User: The target is glutaredoxin-1: MSAKTFVDGLLKSHKVVVFSKSYCPYCHKARAALESQNIKPGAMEWVEIDNRPDCSEIQDYLQSITGARSVPRVFINQKFFGGGDDTAAAAKNGKLAQLLKEAQAI

The starting antibody Fv is: VH: QITLKESGPTLVKPTQTLTLTCTFSGFSFSTSYTIDSWIRQPPGKALEWLASIDKYDSKFNNPSLKSRLTVTKDTSKNQVVLTMTNMDPVDTATYYCARSTLSPDFFFTLDIWGQGTLVTVSS VL: DIQMTQSPSSLSTSVGDRVTITCRASQDIDDLLAWYQQKPGKAPKLLIYAASSLQSGVASRFSGSGSGTDFTFTISSLQPEDVATYFCQQDFGYPKTFGQGTKLEIK

Structure prediction before any mutation:
Amino acid sequence: MSAKTFVDGLLKSHKVVVFSKSYCPYCHKARAALESQNIKPGAMEWVEIDNRPDCSEIQDYLQSITGARSVPRVFINQKFFGGGDDTAAAAKNGKLAQLLKEAQAI
Amino acid sequence: QITLKESGPTLVKPTQTLTLTCTFSGFSFSTSYTIDSWIRQPPGKALEWLASIDKYDSKFNNPSLKSRLTVTKDTSKNQVVLTMTNMDPVDTATYYCARSTLSPDFFFTLDIWGQGTLVTVSS
Amino acid sequence: DIQMTQSPSSLSTSVGDRVTITCRASQDIDDLLAWYQQKPGKAPKLLIYAASSLQSGVASRFSGSGSGTDFTFTISSLQPEDVATYFCQQDFGYPKTFGQGTKLEIK
């Protein structure tokens, strides 16, 4: 399975998708912000890529569609939303709740 | 208020496997996501991070020791367990468990520590 | 691995003095640096996180600054109870690494 097929499949099947590395502090920040939002069961798919053999290919594809290889890459309603700092800021100012409501993830 | 306590043997022989248990008591979750860590400090030396495990069972080990370390948790017992194989006298250290909790600014910090347990490795 | 180098390794000064300890990272770690106090026989205590944020319950005489590779920890007016070893820790990369420590004593 190509990285494109894998990523795009997840984006189509879940309202929120996060690509993460397990040791990443910005990924932990994004997770805390998203979990503060009471997301519906099954609406969010959290993908740890650092132990996958296709990790680099996934990051290359994410770079092509988001502009960066960095994690986290947070997608809401199939659209790239941002990284860890973006997600935390949006939780604080109410934008994250608004986007999740529009996506019917909350 | 949460407290952490390390338990296990204080003396092991070279080549033996060390198993340490961190027990959480007085538990109060103020956050939905936590990370639990094992850190050691050889006498008179710097702290060394060993392994961590998060709320969702994601595990990470220090790469310099990864073949020797296993971290697991038993949520029903409020315990996190470190297993370290092939112990050597250079592994003599105080072993701490610690928990990272969420700050108001969405940072995770090693803010709750156990008192530590000295493990001596000698014949 | 990201190496954390502290300076000085030890310091002896007087009550009321300003204390400055530095920590240098071997690569850019943004502001993902913490400062700890450790008294003999005790577990470390978190004082500062994110380079400059004061942990809840920590006295205001403690402060931190810096970003990138160079970080500073300051005690504005040393108190007798501040005798301890102080060390930094980077939380940017894997593995998490600590400075070797600065032993602070009173003359």

Where does the antibody sit?

Expert: It covers a mostly helical site. With each chain numbered sequentially, the light chain meets target Tyr23, Pro25 and Tyr26. The heavy chain covers target Ser22 and Tyr23, follows the helix from His28 to Glu35, and reaches Ala88 and Lys92. All structures and outcomes here are computed predictions rather than laboratory measurements. Each step is compared with the reference, the best design so far.

User: What does heavy-chain Ser32 to Gly do in CDR-H1?

Expert: It scores below the starting design. Serine only grazes target Glu35, and with glycine there is no reliable pose to inspect. A more flexible loop may be responsible, but the contacts do not settle it.

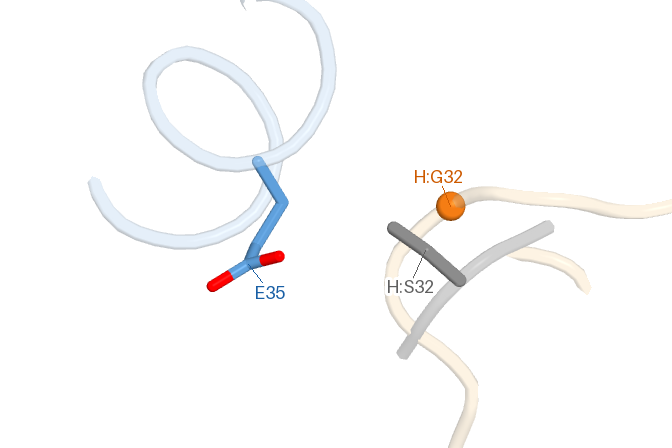
Heavy-chain Ser32 to Gly beside target Glu35, with the old side chain in gray, the new in orange and target residues in blue. Each close-up shows one of several predicted models, with close polar atoms joined by dashes; the text goes by what most predictions agree on, which may be fewer bonds.

User: And light-chain Leu32 to Phe, in CDR-L1?

Expert: This is expected to be a much stronger binder, and it becomes the reference. Like leucine, phenylalanine rests against target Pro25 and Tyr26, but its flat face may suit those rings better. Light-chain Phe92 now joins that patch and light-chain Tyr94 reaches target His28, while heavy-chain Ile35 loses touch with that histidine.

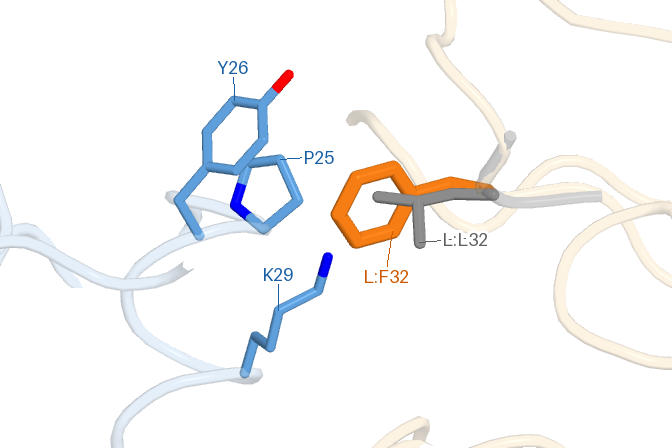
Light-chain Leu32 to Phe near target Pro25, Tyr26 and Lys29, with the old binder overlaid on the new pose.

User: How about heavy-chain Phe106 to Gly, in CDR-H3?

Expert: The mutation scores below the reference. The ring lies across target Ala32, Ala33, Ala88, Ala91 and Lys92, whereas glycine only brushes target Lys29 and Ala32. The small alanines leave room for a large nonpolar group, and glycine probably leaves that space unfilled.

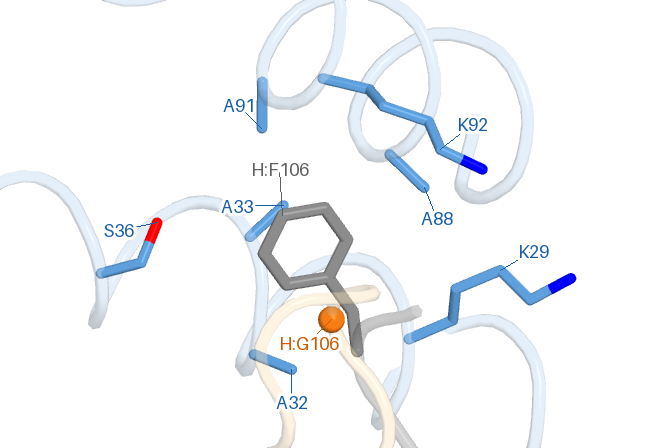
Heavy-chain Phe106 to Gly among target residues including Ala32, Ala33, Ala88 and Ala91.

User: What if light-chain Phe32 goes to Tyr?

Expert: A much weaker binder is expected, so phenylalanine stays. Its packing against target Pro25 and Tyr26 gives way to an uncertain pose. Tyrosine adds only a hydroxyl, which may be too bulky or too polar for this spot.

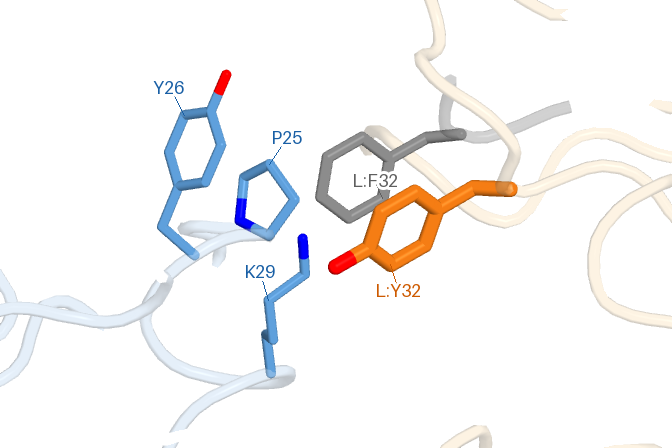
Light-chain Phe32 to Tyr with target Pro25, Tyr26 and Lys29.

User: How does heavy-chain Tyr56 to Val fare in CDR-H2?

Expert: It scores below the reference. Tyrosine lies against target Arg31 and Glu35 and hydrogen-bonds to the glutamate. Valine keeps no consistent contact, presumably because it lacks both the reach and a polar tip.

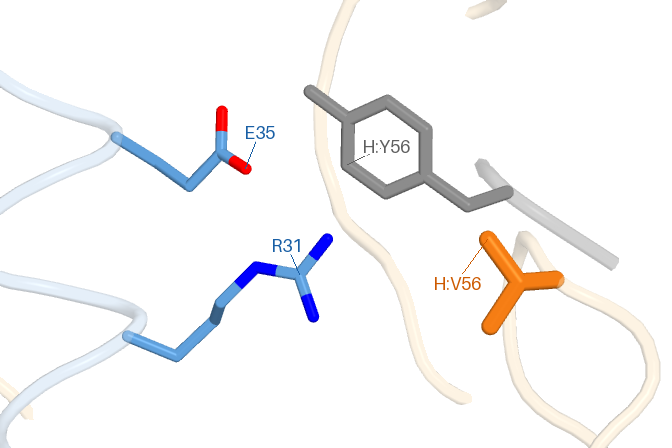
Heavy-chain Tyr56 to Val with target Arg31 and Glu35.

User: And light-chain Tyr94 to Trp, in CDR-L3?

Expert: This variant is expected to be a weaker binder. Either ring touches target Tyr23 and His28, and heavy-chain Lys55 even gains a salt bridge to target Glu35. The contacts do not explain the decline.

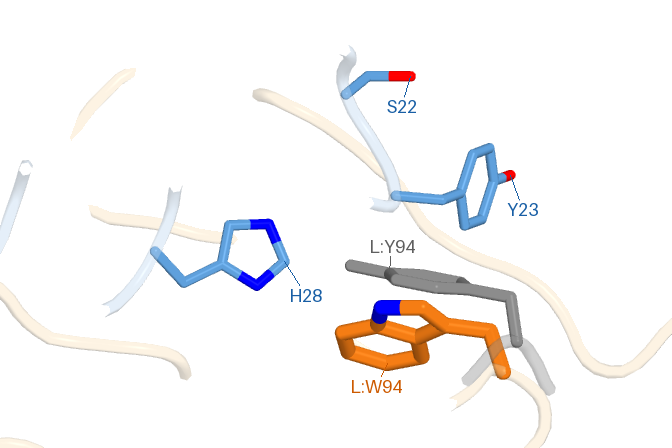
Light-chain Tyr94 to Trp with target Ser22, Tyr23 and His28.

User: In the same loop, what about light-chain Lys96 to Tyr?

Expert: That step scores below the reference. Lysine hydrogen-bonds to the backbone of target Tyr23 in the starting design, but has no lasting contact in the reference. Tyrosine makes that bond, and heavy-chain Ile35 and Phe106 gain contacts. However, light-chain Phe92 loses target Pro25, light-chain Tyr94 loses target His28, and heavy-chain Asp54 approaches target Glu48. Lost packing and repulsion between the acids may outweigh the gains.

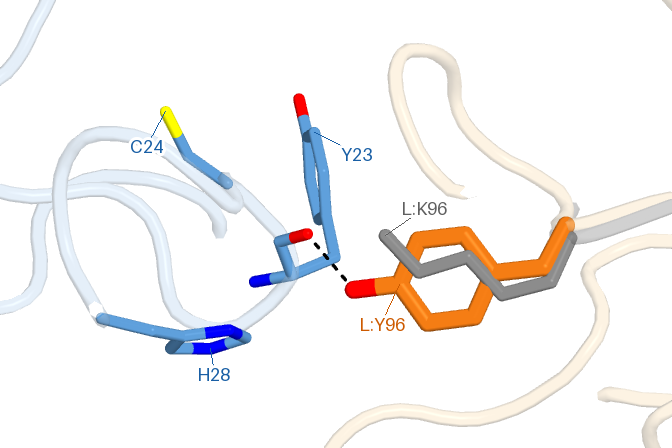
Light-chain Lys96 to Tyr near target Tyr23, Cys24 and His28, with the old binder overlaid on the new pose.

User: What comes of heavy-chain Ser58 to Lys, in CDR-H2?

Expert: It scores above the reference and is carried forward with light-chain Phe32. Serine has no regular partner, while lysine touches and hydrogen-bonds to target Ser22, which heavy-chain Phe60 no longer contacts. A long side chain with a polar end plausibly suits this hydroxyl on a target loop.

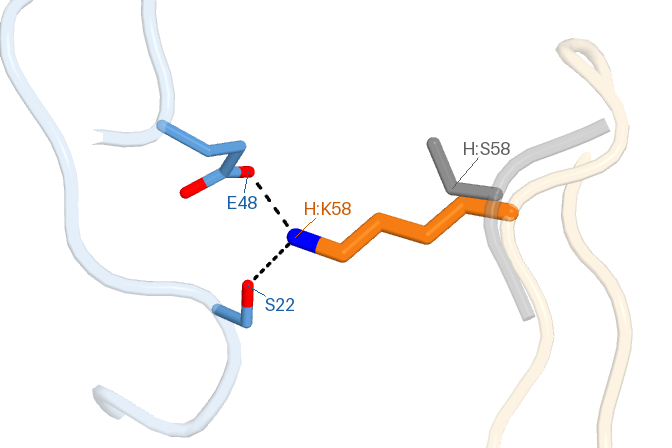
Heavy-chain Ser58 to Lys with target Ser22 and Glu48.

User: What about heavy-chain Leu102 to Pro together with heavy-chain Phe108 to Leu, both in CDR-H3?

Expert: The result is expected to be a stronger binder, and both mutations enter the reference. Proline keeps target Ala32 but gives up Ser36, while the new leucine keeps target His28 but gives up Ala32. Meanwhile, heavy-chain Tyr33 gains target Ala32, heavy-chain Ile35 regains target His28, and heavy-chain Lys55 forms a salt bridge with target Glu35. Smaller side chains may let the neighboring loops settle closer, though neither mutation can be credited alone.

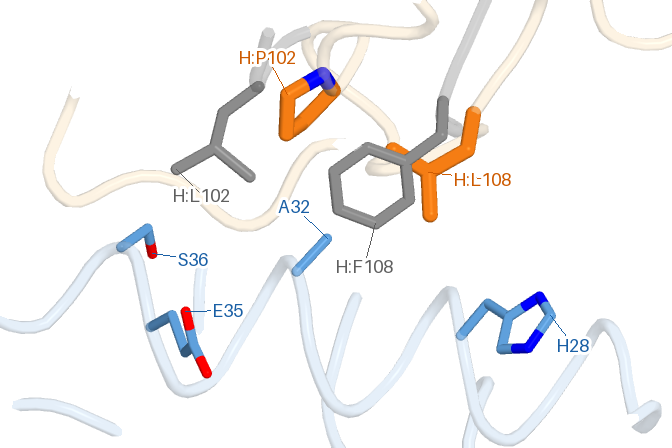
Heavy-chain Leu102 to Pro and Phe108 to Leu with target His28, Ala32, Glu35 and Ser36.

User: How does heavy-chain Tyr56 to Gln compare?

Expert: It scores far below the reference. Glutamine hydrogen-bonds to target Arg31, but loses the ring's packing and the bond to target Glu35. The pose shifts, and the contacts just gained by heavy-chain Tyr33, Ile35 and Lys55 disappear. New ones from heavy-chain Lys58 and Pro104 apparently cannot compensate.

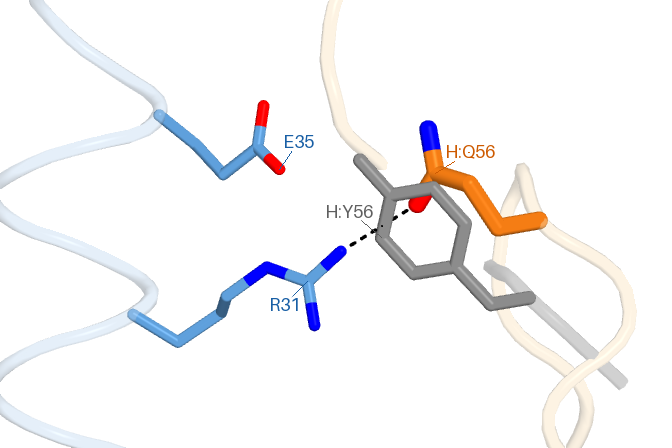
Heavy-chain Tyr56 to Gln with target Arg31 and Glu35.

User: And heavy-chain Tyr56 to His, combined with heavy-chain Asp105 to Ser in CDR-H3?

Expert: The expectation is a much weaker binder. Histidine hydrogen-bonds to target Arg31 and Glu35 but packs against only the glutamate. Serine merely skims target Lys92, where aspartate makes a salt bridge. Heavy-chain Pro104 gains contacts, while heavy-chain Tyr33, Ile35 and Lys55 suffer the same losses as in the previous step. The smaller ring, the missing charge or both could be responsible.

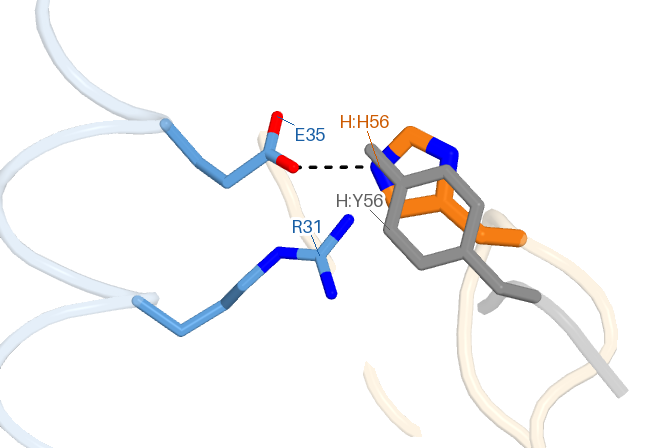
Heavy-chain Tyr56 to His with target Arg31 and Glu35.

User: What does heavy-chain Phe60 to Leu do in CDR-H2?

Expert: This mutation scores far below the reference. Phenylalanine spans target Tyr23 and His28, while leucine reaches only the tyrosine. Again heavy-chain Tyr33, Ile35 and Lys55 lose contacts as heavy-chain Lys58 and Pro104 gain others. The ring may help seat the antibody by bridging two aromatic target residues.

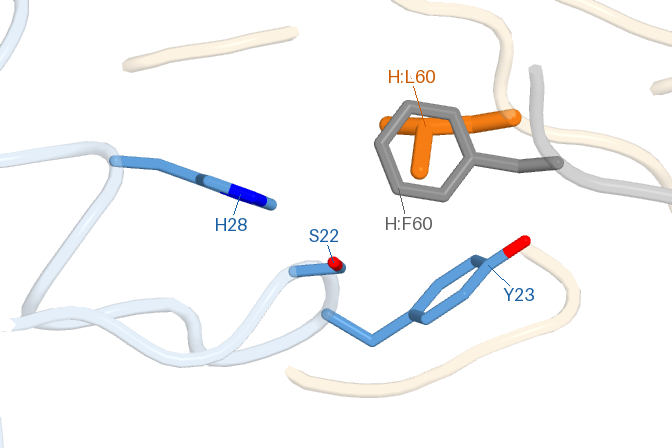
Heavy-chain Phe60 to Leu with target Ser22, Tyr23 and His28.

User: And heavy-chain Ile35 to Asn, in CDR-H1?

Expert: It scores about level with the reference, which keeps isoleucine. Isoleucine touches target His28 and asparagine has no stable contact, so that packing seems to contribute little, perhaps because other antibody residues also cover the histidine.

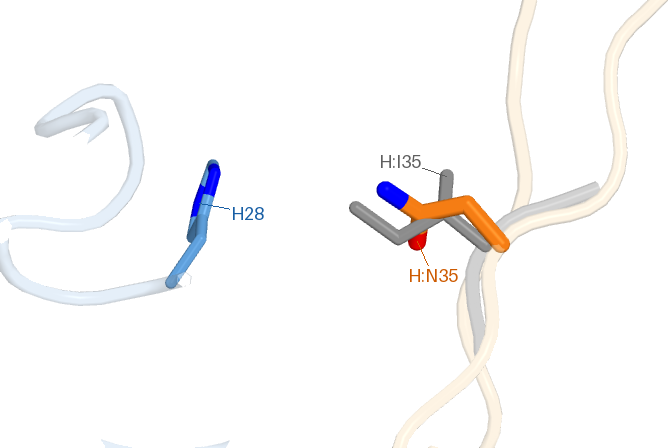
Heavy-chain Ile35 to Asn with target His28.

User: What happens with heavy-chain Phe106 to Met?

Expert: A weaker binder is expected. In this reference the ring covers target Ala32, Ala33, Ser36, Ala88 and Ala91, while methionine just grazes Ala32. Heavy-chain Lys58 and light-chain Phe32 pick up contacts, and heavy-chain Ile35 loses one. Being nonpolar seems insufficient here without the ring's broad, rigid shape.

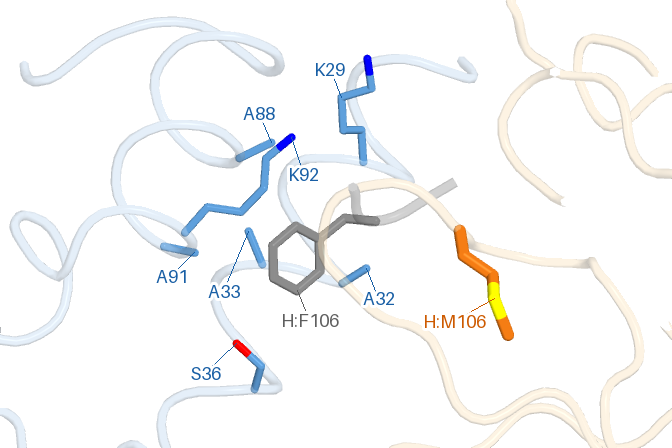
Heavy-chain Phe106 to Met among target residues including Ala32, Ala33, Ser36, Ala88 and Ala91.

User: And heavy-chain Phe106 to Arg?

Expert: That scores far below the reference. Arginine holds none of the ring's contacts, and its charge is probably ill suited to an alanine-rich patch near target Lys29 and Lys92. Heavy-chain Tyr33, Ile35 and Lys55 also lose contacts, although heavy-chain Phe107 and light-chain Phe32 gain some.

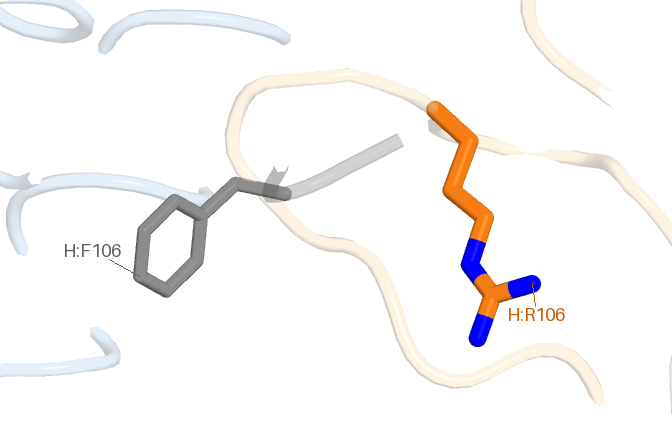
Heavy-chain Phe106 to Arg, with the old binder overlaid on the new pose and no target residue near enough to draw.

User: Which design is best overall?

Expert: It combines light-chain Leu32 to Phe with heavy-chain Ser58 to Lys, Leu102 to Pro and Phe108 to Leu. It scores far above the start, and its interface is predicted with confidence.

Its sequence is: VH: QITLKESGPTLVKPTQTLTLTCTFSGFSFSTSYTIDSWIRQPPGKALEWLASIDKYDKKFNNPSLKSRLTVTKDTSKNQVVLTMTNMDPVDTATYYCARSTPSPDFFLTLDIWGQGTLVTVSS VL: DIQMTQSPSSLSTSVGDRVTITCRASQDIDDFLAWYQQKPGKAPKLLIYAASSLQSGVASRFSGSGSGTDFTFTISSLQPEDVATYFCQQDFGYPKTFGQGTKLEIK

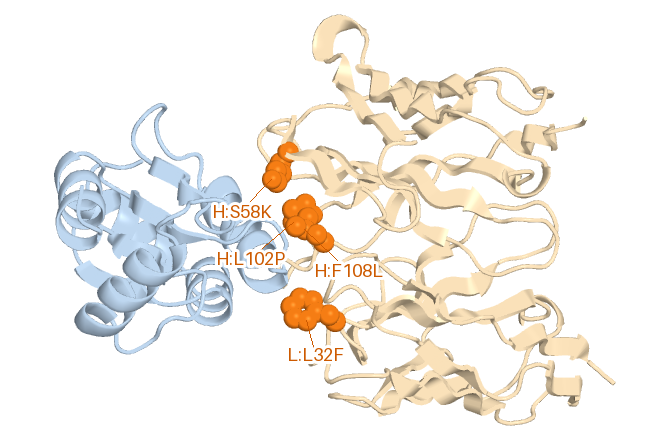
The whole final complex, with the target in pale blue, the binder in pale orange and side chains that differ from the start as orange spheres.

User: What does this target want from a binder?

Expert: The predictions favor aromatic side chains across the site: light-chain Phe32 on target Pro25 and Tyr26, heavy-chain Phe60 and light-chain Tyr94 on target Tyr23 and His28, and heavy-chain Phe106 on the alanine patch. At target Arg31 and Glu35, they favor heavy-chain Tyr56, which supplies both a ring and a hydrogen bond.

They also prefer heavy-chain Pro102 and Leu108 as a pair, and heavy-chain Lys58, although its contact with target Ser22 does not persist in the final design. Heavy-chain Lys55 and Asp105 complement target Glu35 and Lys92, though neither salt bridge is tested alone. Heavy-chain position 35 tolerates asparagine.

The predictions disfavor trading those heavy-chain rings for smaller, more flexible or charged side chains, and placing glycine at heavy-chain position 32. Added bulk is no general remedy either, since tyrosine at light-chain position 32 or 96 and tryptophan at light-chain position 94 are all expected to weaken binding.